Scientist: The target is amidophosphoribosyltransferase from Eubacteriales.

Target sequence: MTFLTDMIFPPRCALCDKVIISSEEHICDECRKMLVYIKQPTCFKCGKEIDSSDDEYCYDCSRHQRSYVRGYPVFNYVPPISESLQMFKYSDRQEYAAFFGSEIVKRYGDTFRRIGVDVIIPVPVHKKKYLKRGYNQAGLIASDIGRRLGIMVVDDLLVRSEDTRPQKELNPDEREQNLLNAFSLNGRCAELGSLIGNNENMRTRGRLTLLLVDDIYTTGATVEGCTRALKNMVKTVDKISEKTIVDVYYTSVAIGKV

Starting minibinder: MTEDQILEALSTVHKGIRALKDRTIAMLDEDPENINNPIFQRKLALHFELQPLRIELLDADDEPMAGVFDDETDKYDYEWRARQRAARQ

In silico complex, binder last:
Amino acid sequence: MTFLTDMIFPPRCALCDKVIISSEEHICDECRKMLVYIKQPTCFKCGKEIDSSDDEYCYDCSRHQRSYVRGYPVFNYVPPISESLQMFKYSDRQEYAAFFGSEIVKRYGDTFRRIGVDVIIPVPVHKKKYLKRGYNQAGLIASDIGRRLGIMVVDDLLVRSEDTRPQKELNPDEREQNLLNAFSLNGRCAELGSLIGNNENMRTRGRLTLLLVDDIYTTGATVEGCTRALKNMVKTVDKISEKTIVDVYYTSVAIGKV
Amino acid sequence: MTEDQILEALSTVHKGIRALKDRTIAMLDEDPENINNPIFQRKLALHFELQPLRIELLDADDEPMAGVFDDETDKYDYEWRARQRAARQ
Repeated sequence: MTFLTDMIFPPRCALCDKVIISSEEHICDECRKMLVYIKQPTCFKCGKEIDSSDDEYCYDCSRHQRSYVRGYPVFNYVPPISESLQMFKYSDRQEYAAFFGSEIVKRYGDTFRRIGVDVIIPVPVHKKKYLKRGYNQAGLIASDIGRRLGIMVVDDLLVRSEDTRPQKELNPDEREQNLLNAFSLNGRCAELGSLIGNNENMRTRGRLTLLLVDDIYTTGATVEGCTRALKNMVKTVDKISEKTIVDVYYTSVAIGKV
Repeated sequence: MTEDQILEALSTVHKGIRALKDRTIAMLDEDPENINNPIFQRKLALHFELQPLRIELLDADDEPMAGVFDDETDKYDYEWRARQRAARQ
């Protein structure tokens, strides 16, 4: 069965897009050898590489009080990863999500288990981009991670509000504020509240630990906006005690310079 | 047609083209002899005929639309997208 499917729809390397022998590999041997992971030292907040091990935080994180706990990016946003993510967004390479999910789990799966991640939440894509593409990139990655780790994914808890003003009318500070305020909880979160309310670890620990998933982290405004919306859950979801501590972690395939 | 109606129609087309591929894979999973089934062959041929159009629609050459380009990476992607459009012409 897999043999016939692979003859008709041959698996492709998630980095160079060339045909490969086995879909279980995700990338070809040449690209595997060229793959460069984020190296220590890294920022204790966002996970970005930093120049000096004497520093705990990168410049951006030392100047911003972001409310998420910690970030876990795998790669810098440079070739070949940047081009792979571009094909994932613009060339219908949805199957690349298995490579991205496998790399996140390989590097951080034990960390997520140790932290006790209760629920995985993908960063929502804007409605118009979703309609144009037919999928949410973060959603595909989150689903793959959730399958590998056995952790529930809730893809409809966060929503991204529509903003009809042109981006060119906003200065950089206004654009950051728009991103910080662009996310809210779905009014239909009753389904999530029921599922979360039955989570024995949350009920016994008084803590809800969320893993936010995105494809790329850059300024952090998106992740912070999502985090603020998620932390408001204790005020809006009846099955979550307002004394519950909500911790939000993030993971991403890549992190970019700002 | 409004812009929203056009986007909804495009979403339906994208889902339909993807469903052709998914249906051919499901037919082979049910019975490998479906590779010889004329219905399978027709669906497969149609998928390969339509998929390049779908890719062109995903990456239409335009300025970022107001309110839809809040992706932090859109500016990094601009040169790459331009190269892909040029390569298709």

Every structure and binding outcome here is a computer prediction, not a measurement.

What does Phe40Arg, in the binder's third helix, do in the first round?

Colleague: It is predicted to diminish binding greatly. Phe40 rests against target Ile8, and a charged side chain probably suits that greasy spot poorly. The variant cannot be placed reliably, so the starting design remains the incumbent.

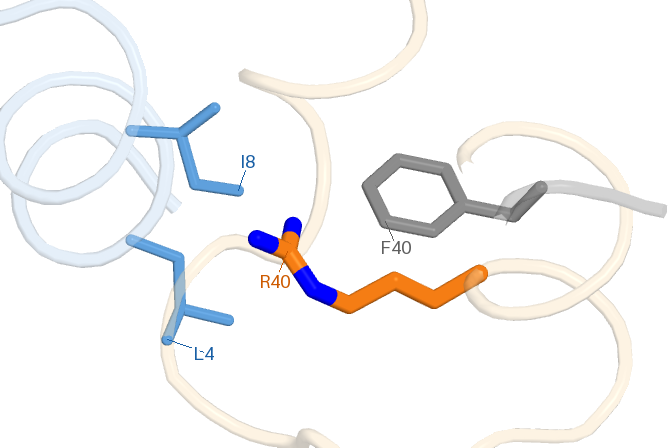
Phe40Arg overlaid on the earlier pose near target Leu4 and Ile8, with the old side chain gray, the new one orange and target residues blue. Dashes in these pictures mark polar contacts in a single prediction; the text goes by what most predictions agree on, which may be fewer bonds.

Scientist: What about Arg18Thr, in the first helix?

Colleague: Predicted binding is essentially unchanged, and the incumbent stays. Arginine forms a salt bridge with target Asp92, whereas threonine makes no lasting contact, so that bridge seems dispensable here.

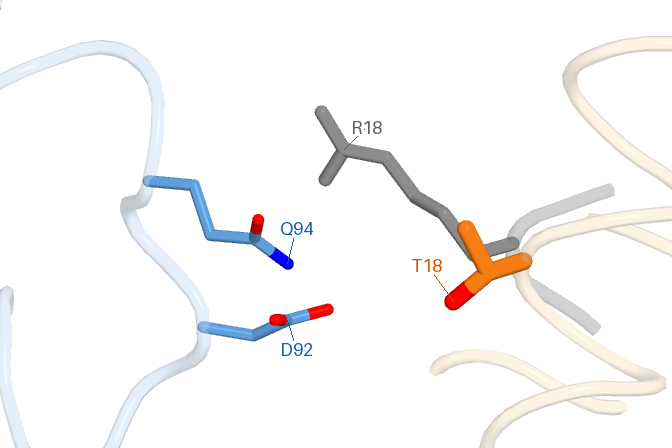
Arg18Thr beside target Asp92 and Gln94.

Scientist: And Asp62Gly + Asp71His?

Colleague: The pair is predicted to bind more weakly and is dropped. Binder Asp62, in the third helix, grazes target Lys132, while Asp71, in a loop, forms a salt bridge with target Lys129. The new pose is uncertain. Losing that charge pair or loosening the helix with glycine could each be responsible.

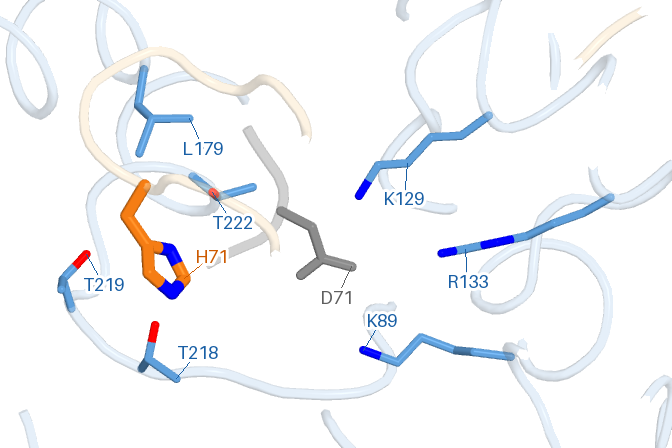
Asp71His overlaid on the earlier pose near target Lys129, Arg133 and Thr218.

Scientist: How does Pro32Phe fare in the second helix?

Colleague: It is predicted to bind far more weakly, so proline stays. Pro32 lies against target Met1, and no dependable placement emerges with phenylalanine. Proline's rigid ring may help shape this part of the binder.

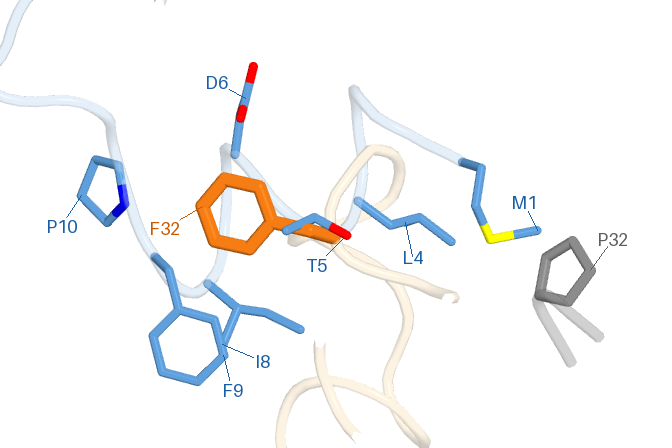
Pro32Phe overlaid on the earlier pose near target Met1, Leu4 and Thr5.

Scientist: What happens with Leu7Arg + Asp61His?

Colleague: Together they are predicted to boost binding greatly, giving a new incumbent. In the first helix, Arg7 keeps leucine's contacts with target Lys128 and Leu131, although it brings positive charge near that lysine. In the third, His61 settles against target Lys132, where aspartate had no stable contact. Binder Leu10 also reaches Lys132, and Ser11 and Arg54 gain hydrogen bonds to the target backbone, while Glu3 loses its salt bridge to target Lys128. This round alone cannot divide the credit.

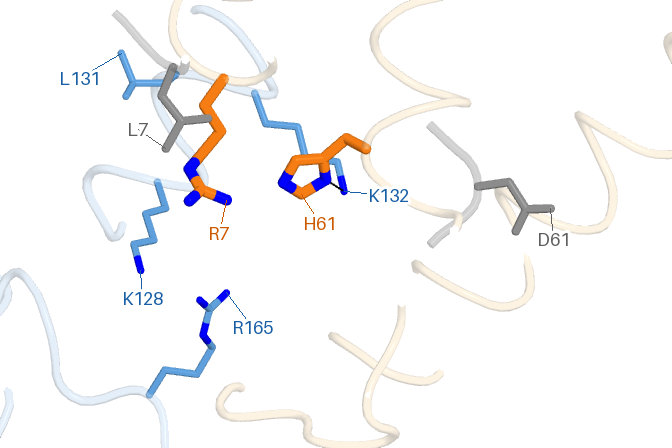
Leu7Arg + Asp61His with target Lys128, Leu131 and Lys132.

Scientist: On that incumbent, what comes of Ile25Leu + Thr73Ile?

Colleague: Much weaker binding is predicted, so neither is kept. In the first helix, Leu25 touches target Thr5 and Phe9 as isoleucine did. In the fourth, Ile73 retains contact with target Ile216 and adds Tyr77 and Thr218, but lacks threonine's hydrogen bond to Lys89. The binder also shifts, losing hydrogen bonds from Ser11 and His14 to the target backbone, which may contribute.

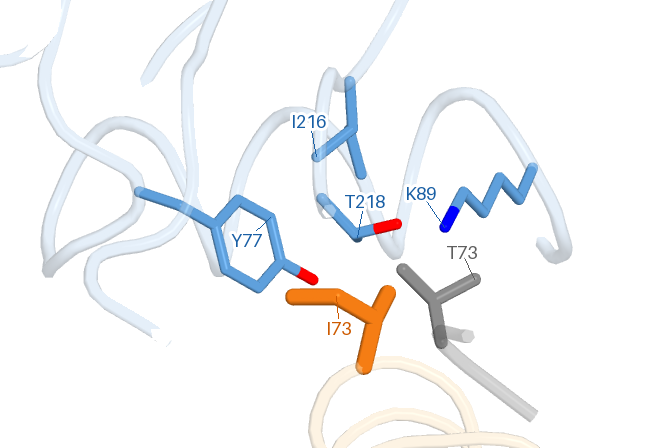
Thr73Ile among target Tyr77, Lys89, Ile216 and Thr218.

Scientist: What does Arg18Leu do?

Colleague: It is predicted to diminish binding sharply and is set aside. In this incumbent, Arg18 leans on target Gln94, which leucine only brushes. Binder His14 rearranges and loses its hydrogen bond to the backbone of target Lys132. Since threonine was tolerated in the starting design, the cost may reflect that rearrangement more than a need for arginine.

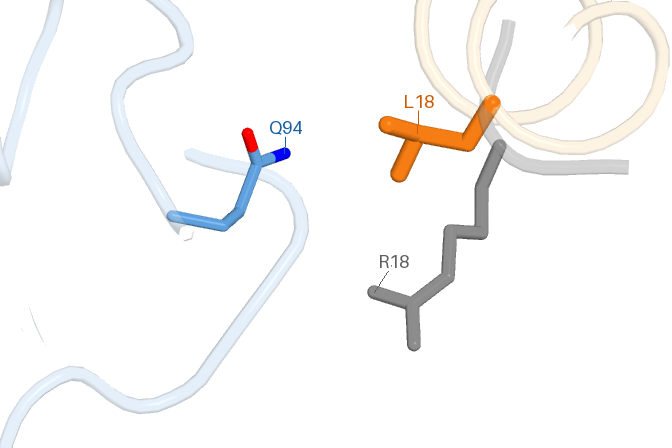
Arg18Leu beside target Gln94.

Scientist: And His47Trp + Glu72Leu?

Colleague: This variant is predicted to bind far more weakly, and the incumbent holds. In the third helix, either residue at position 47 meets target Phe9. In the fourth, Glu72 hydrogen-bonds to target Thr218 and Thr219, whereas leucine just skims Thr218. The binder moves, and its Gln51 lets go of target Asp92. Lost polar contacts are a plausible cause, though tryptophan's bulk could matter too.

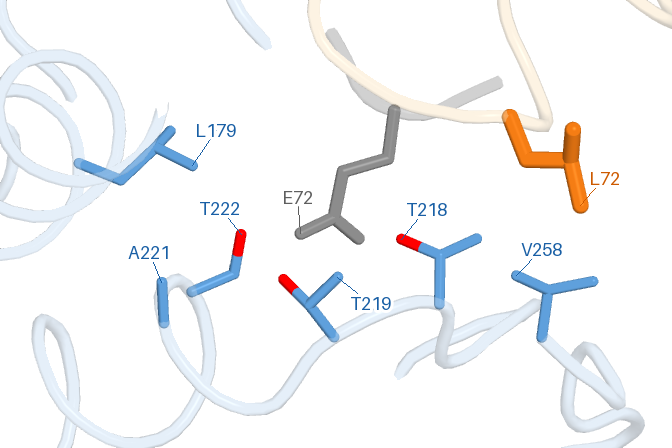
Glu72Leu near target Leu179, Thr218 and Thr219.

Scientist: How about Lys21Tyr, in the first helix?

Colleague: Predicted binding falls steeply, so lysine stays. Lys21 lies against target Phe9. An aromatic ring might seem a reasonable partner there, but the variant has no trustworthy pose, and the contacts do not explain the loss.

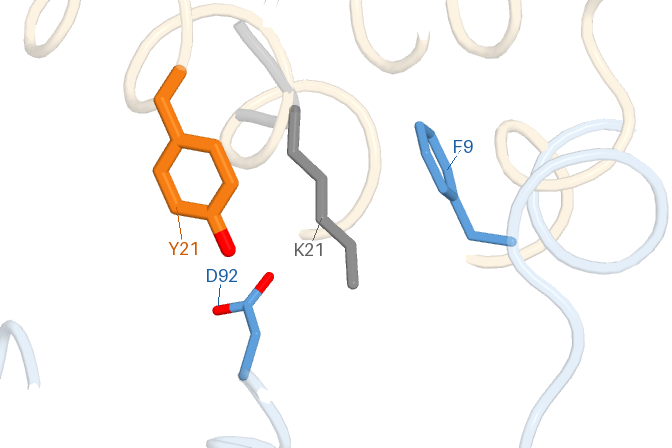
Lys21Tyr overlaid on the earlier pose near target Phe9 and Asp92.

Scientist: What does Tyr76Leu do in the fourth helix?

Colleague: It is predicted to boost binding and joins the incumbent. Tyrosine only grazed target Gln86 and Lys257, while leucine nestles against target Tyr77. Binder Thr73 and Asp77 now engage that tyrosine too, although Asp71 loses its salt bridge to target Lys129. The smaller side chain may let the helix seat better.

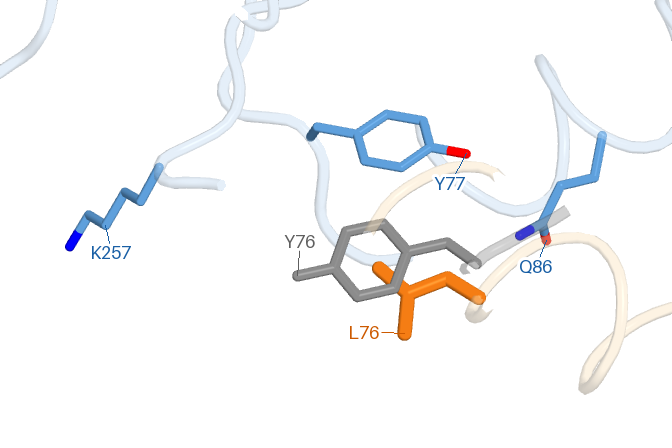
Tyr76Leu with target Tyr77, Gln86 and Lys257.

Scientist: What about His14Asn, in the first helix?

Colleague: It is predicted to bind more weakly and is not retained. His14 hydrogen-bonds to the backbone of target Lys132 and Arg133 and lies against Arg133 and Gly134. Asparagine keeps the Lys132 and Gly134 contacts but loses Arg133, suggesting that its smaller amide spans this stretch less well.

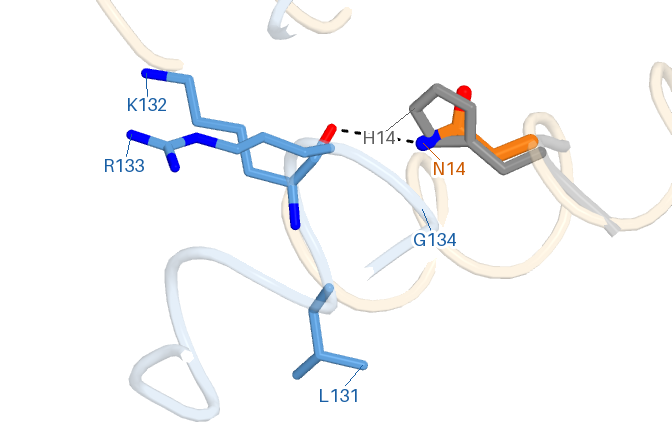
His14Asn beside target Lys132, Arg133 and Gly134.

Scientist: And His14Arg + Arg54Gln?

Colleague: These substitutions are predicted to diminish binding greatly, and both are discarded. Arg14 bonds to the target backbone at Tyr90 and Lys132, but no longer at Arg133. In the third helix, Arg54 bonded to the backbone of target Tyr90 and touched Ser91, whereas glutamine scarcely reaches target Asp92. Either change could account for the drop.

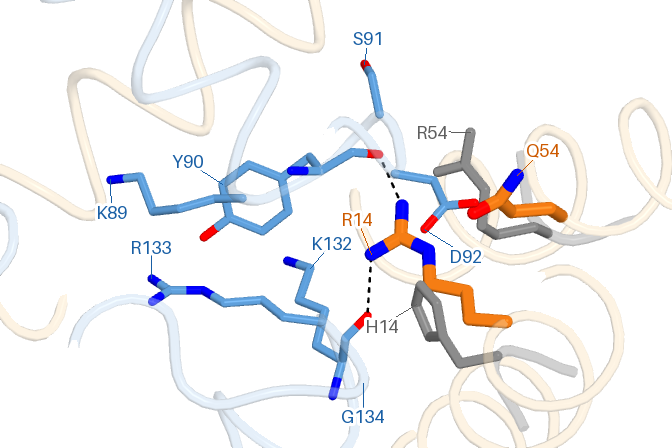
His14Arg + Arg54Gln among target Tyr90, Ser91, Asp92, Lys132 and Arg133.

Scientist: How does Asp77Tyr fare in the binder's fourth helix?

Colleague: It is predicted to bind much more weakly, so aspartate remains. Asp77 forms a salt bridge with target Lys89, hydrogen-bonds to target Tyr77 and Gln86, and touches Tyr90. The variant's placement is unresolved, but a bulky neutral ring probably cannot sustain that network.

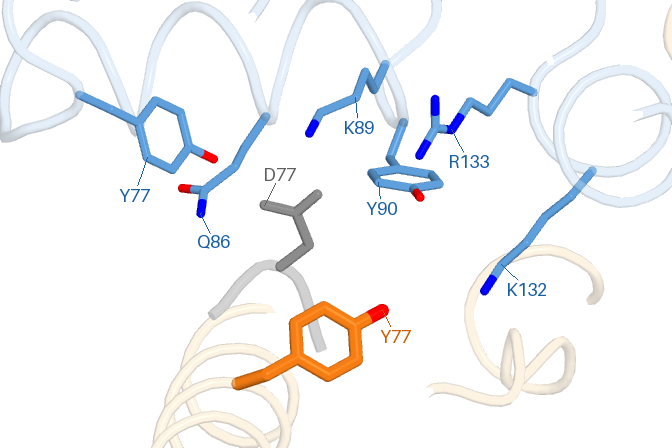
Binder Asp77Tyr overlaid on the earlier pose near target Tyr77, Gln86, Lys89 and Tyr90.

Scientist: What about Arg54Phe?

Colleague: A large loss of binding is predicted, leaving the incumbent in place. No reliable pose emerges, but phenylalanine's side chain cannot donate arginine's hydrogen bond to the backbone of target Tyr90, which is a likely reason.

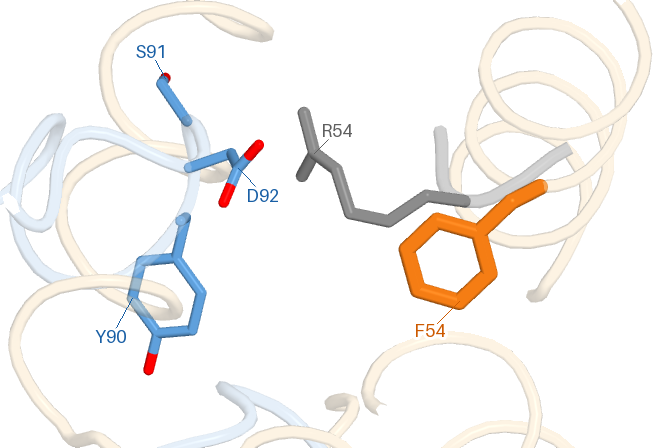
Arg54Phe overlaid on the earlier pose near target Tyr90, Ser91 and Asp92.

Scientist: And Arg7Leu, which restores the starting residue?

Colleague: It is predicted to bind more tightly and becomes the incumbent. Leucine keeps the contacts with target Lys128 and Leu131 and adds Lys132. Binder Glu3 regains its salt bridge to Lys128, though Ser11 loses its backbone hydrogen bond. Removing a positive charge beside the target's lysines probably helps. In hindsight, Asp61His likely drove the earlier joint gain, although it never appears alone.

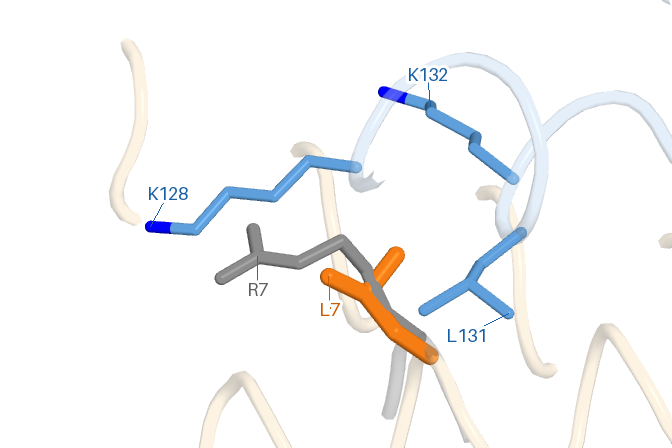
Arg7Leu with target Lys128, Leu131 and Lys132.

Scientist: Which design is best overall?

Colleague: This incumbent, carrying Asp61His + Tyr76Leu, is predicted to bind far more tightly than the starting design.

Final sequence: MTEDQILEALSTVHKGIRALKDRTIAMLDEDPENINNPIFQRKLALHFELQPLRIELLDAHDEPMAGVFDDETDKLDYEWRARQRAARQ

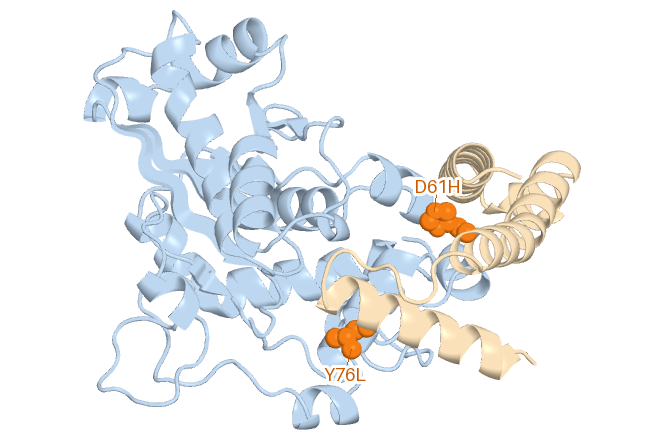
The final complex, with the target pale blue, the binder pale orange and the side chains from Asp61His + Tyr76Leu as orange spheres.

Scientist: So what does this target want from a binder?

Colleague: The predictions favor a largely hydrophobic surface over target Leu4, Ile8 and Phe9, supplied by binder Ile25, Leu28, Phe40, Leu44 and Phe48, with Lys21 and His47 alongside. Around target Lys128 to Lys132, they favor leucine at binder position 7, histidine at 61, and acidic partners such as Glu3, Asp62 and Asp74. At binder position 76, leucine is preferred to tyrosine.

They also favor precise polar contacts: binder His14 and Arg54 bonding to the target backbone, and Asp77 pairing with target Lys89. They argue against arginine at binder positions 7 and 40, against shortening His14 to asparagine, and against large aromatic rings in place of Lys21, Pro32, Arg54 or Asp77.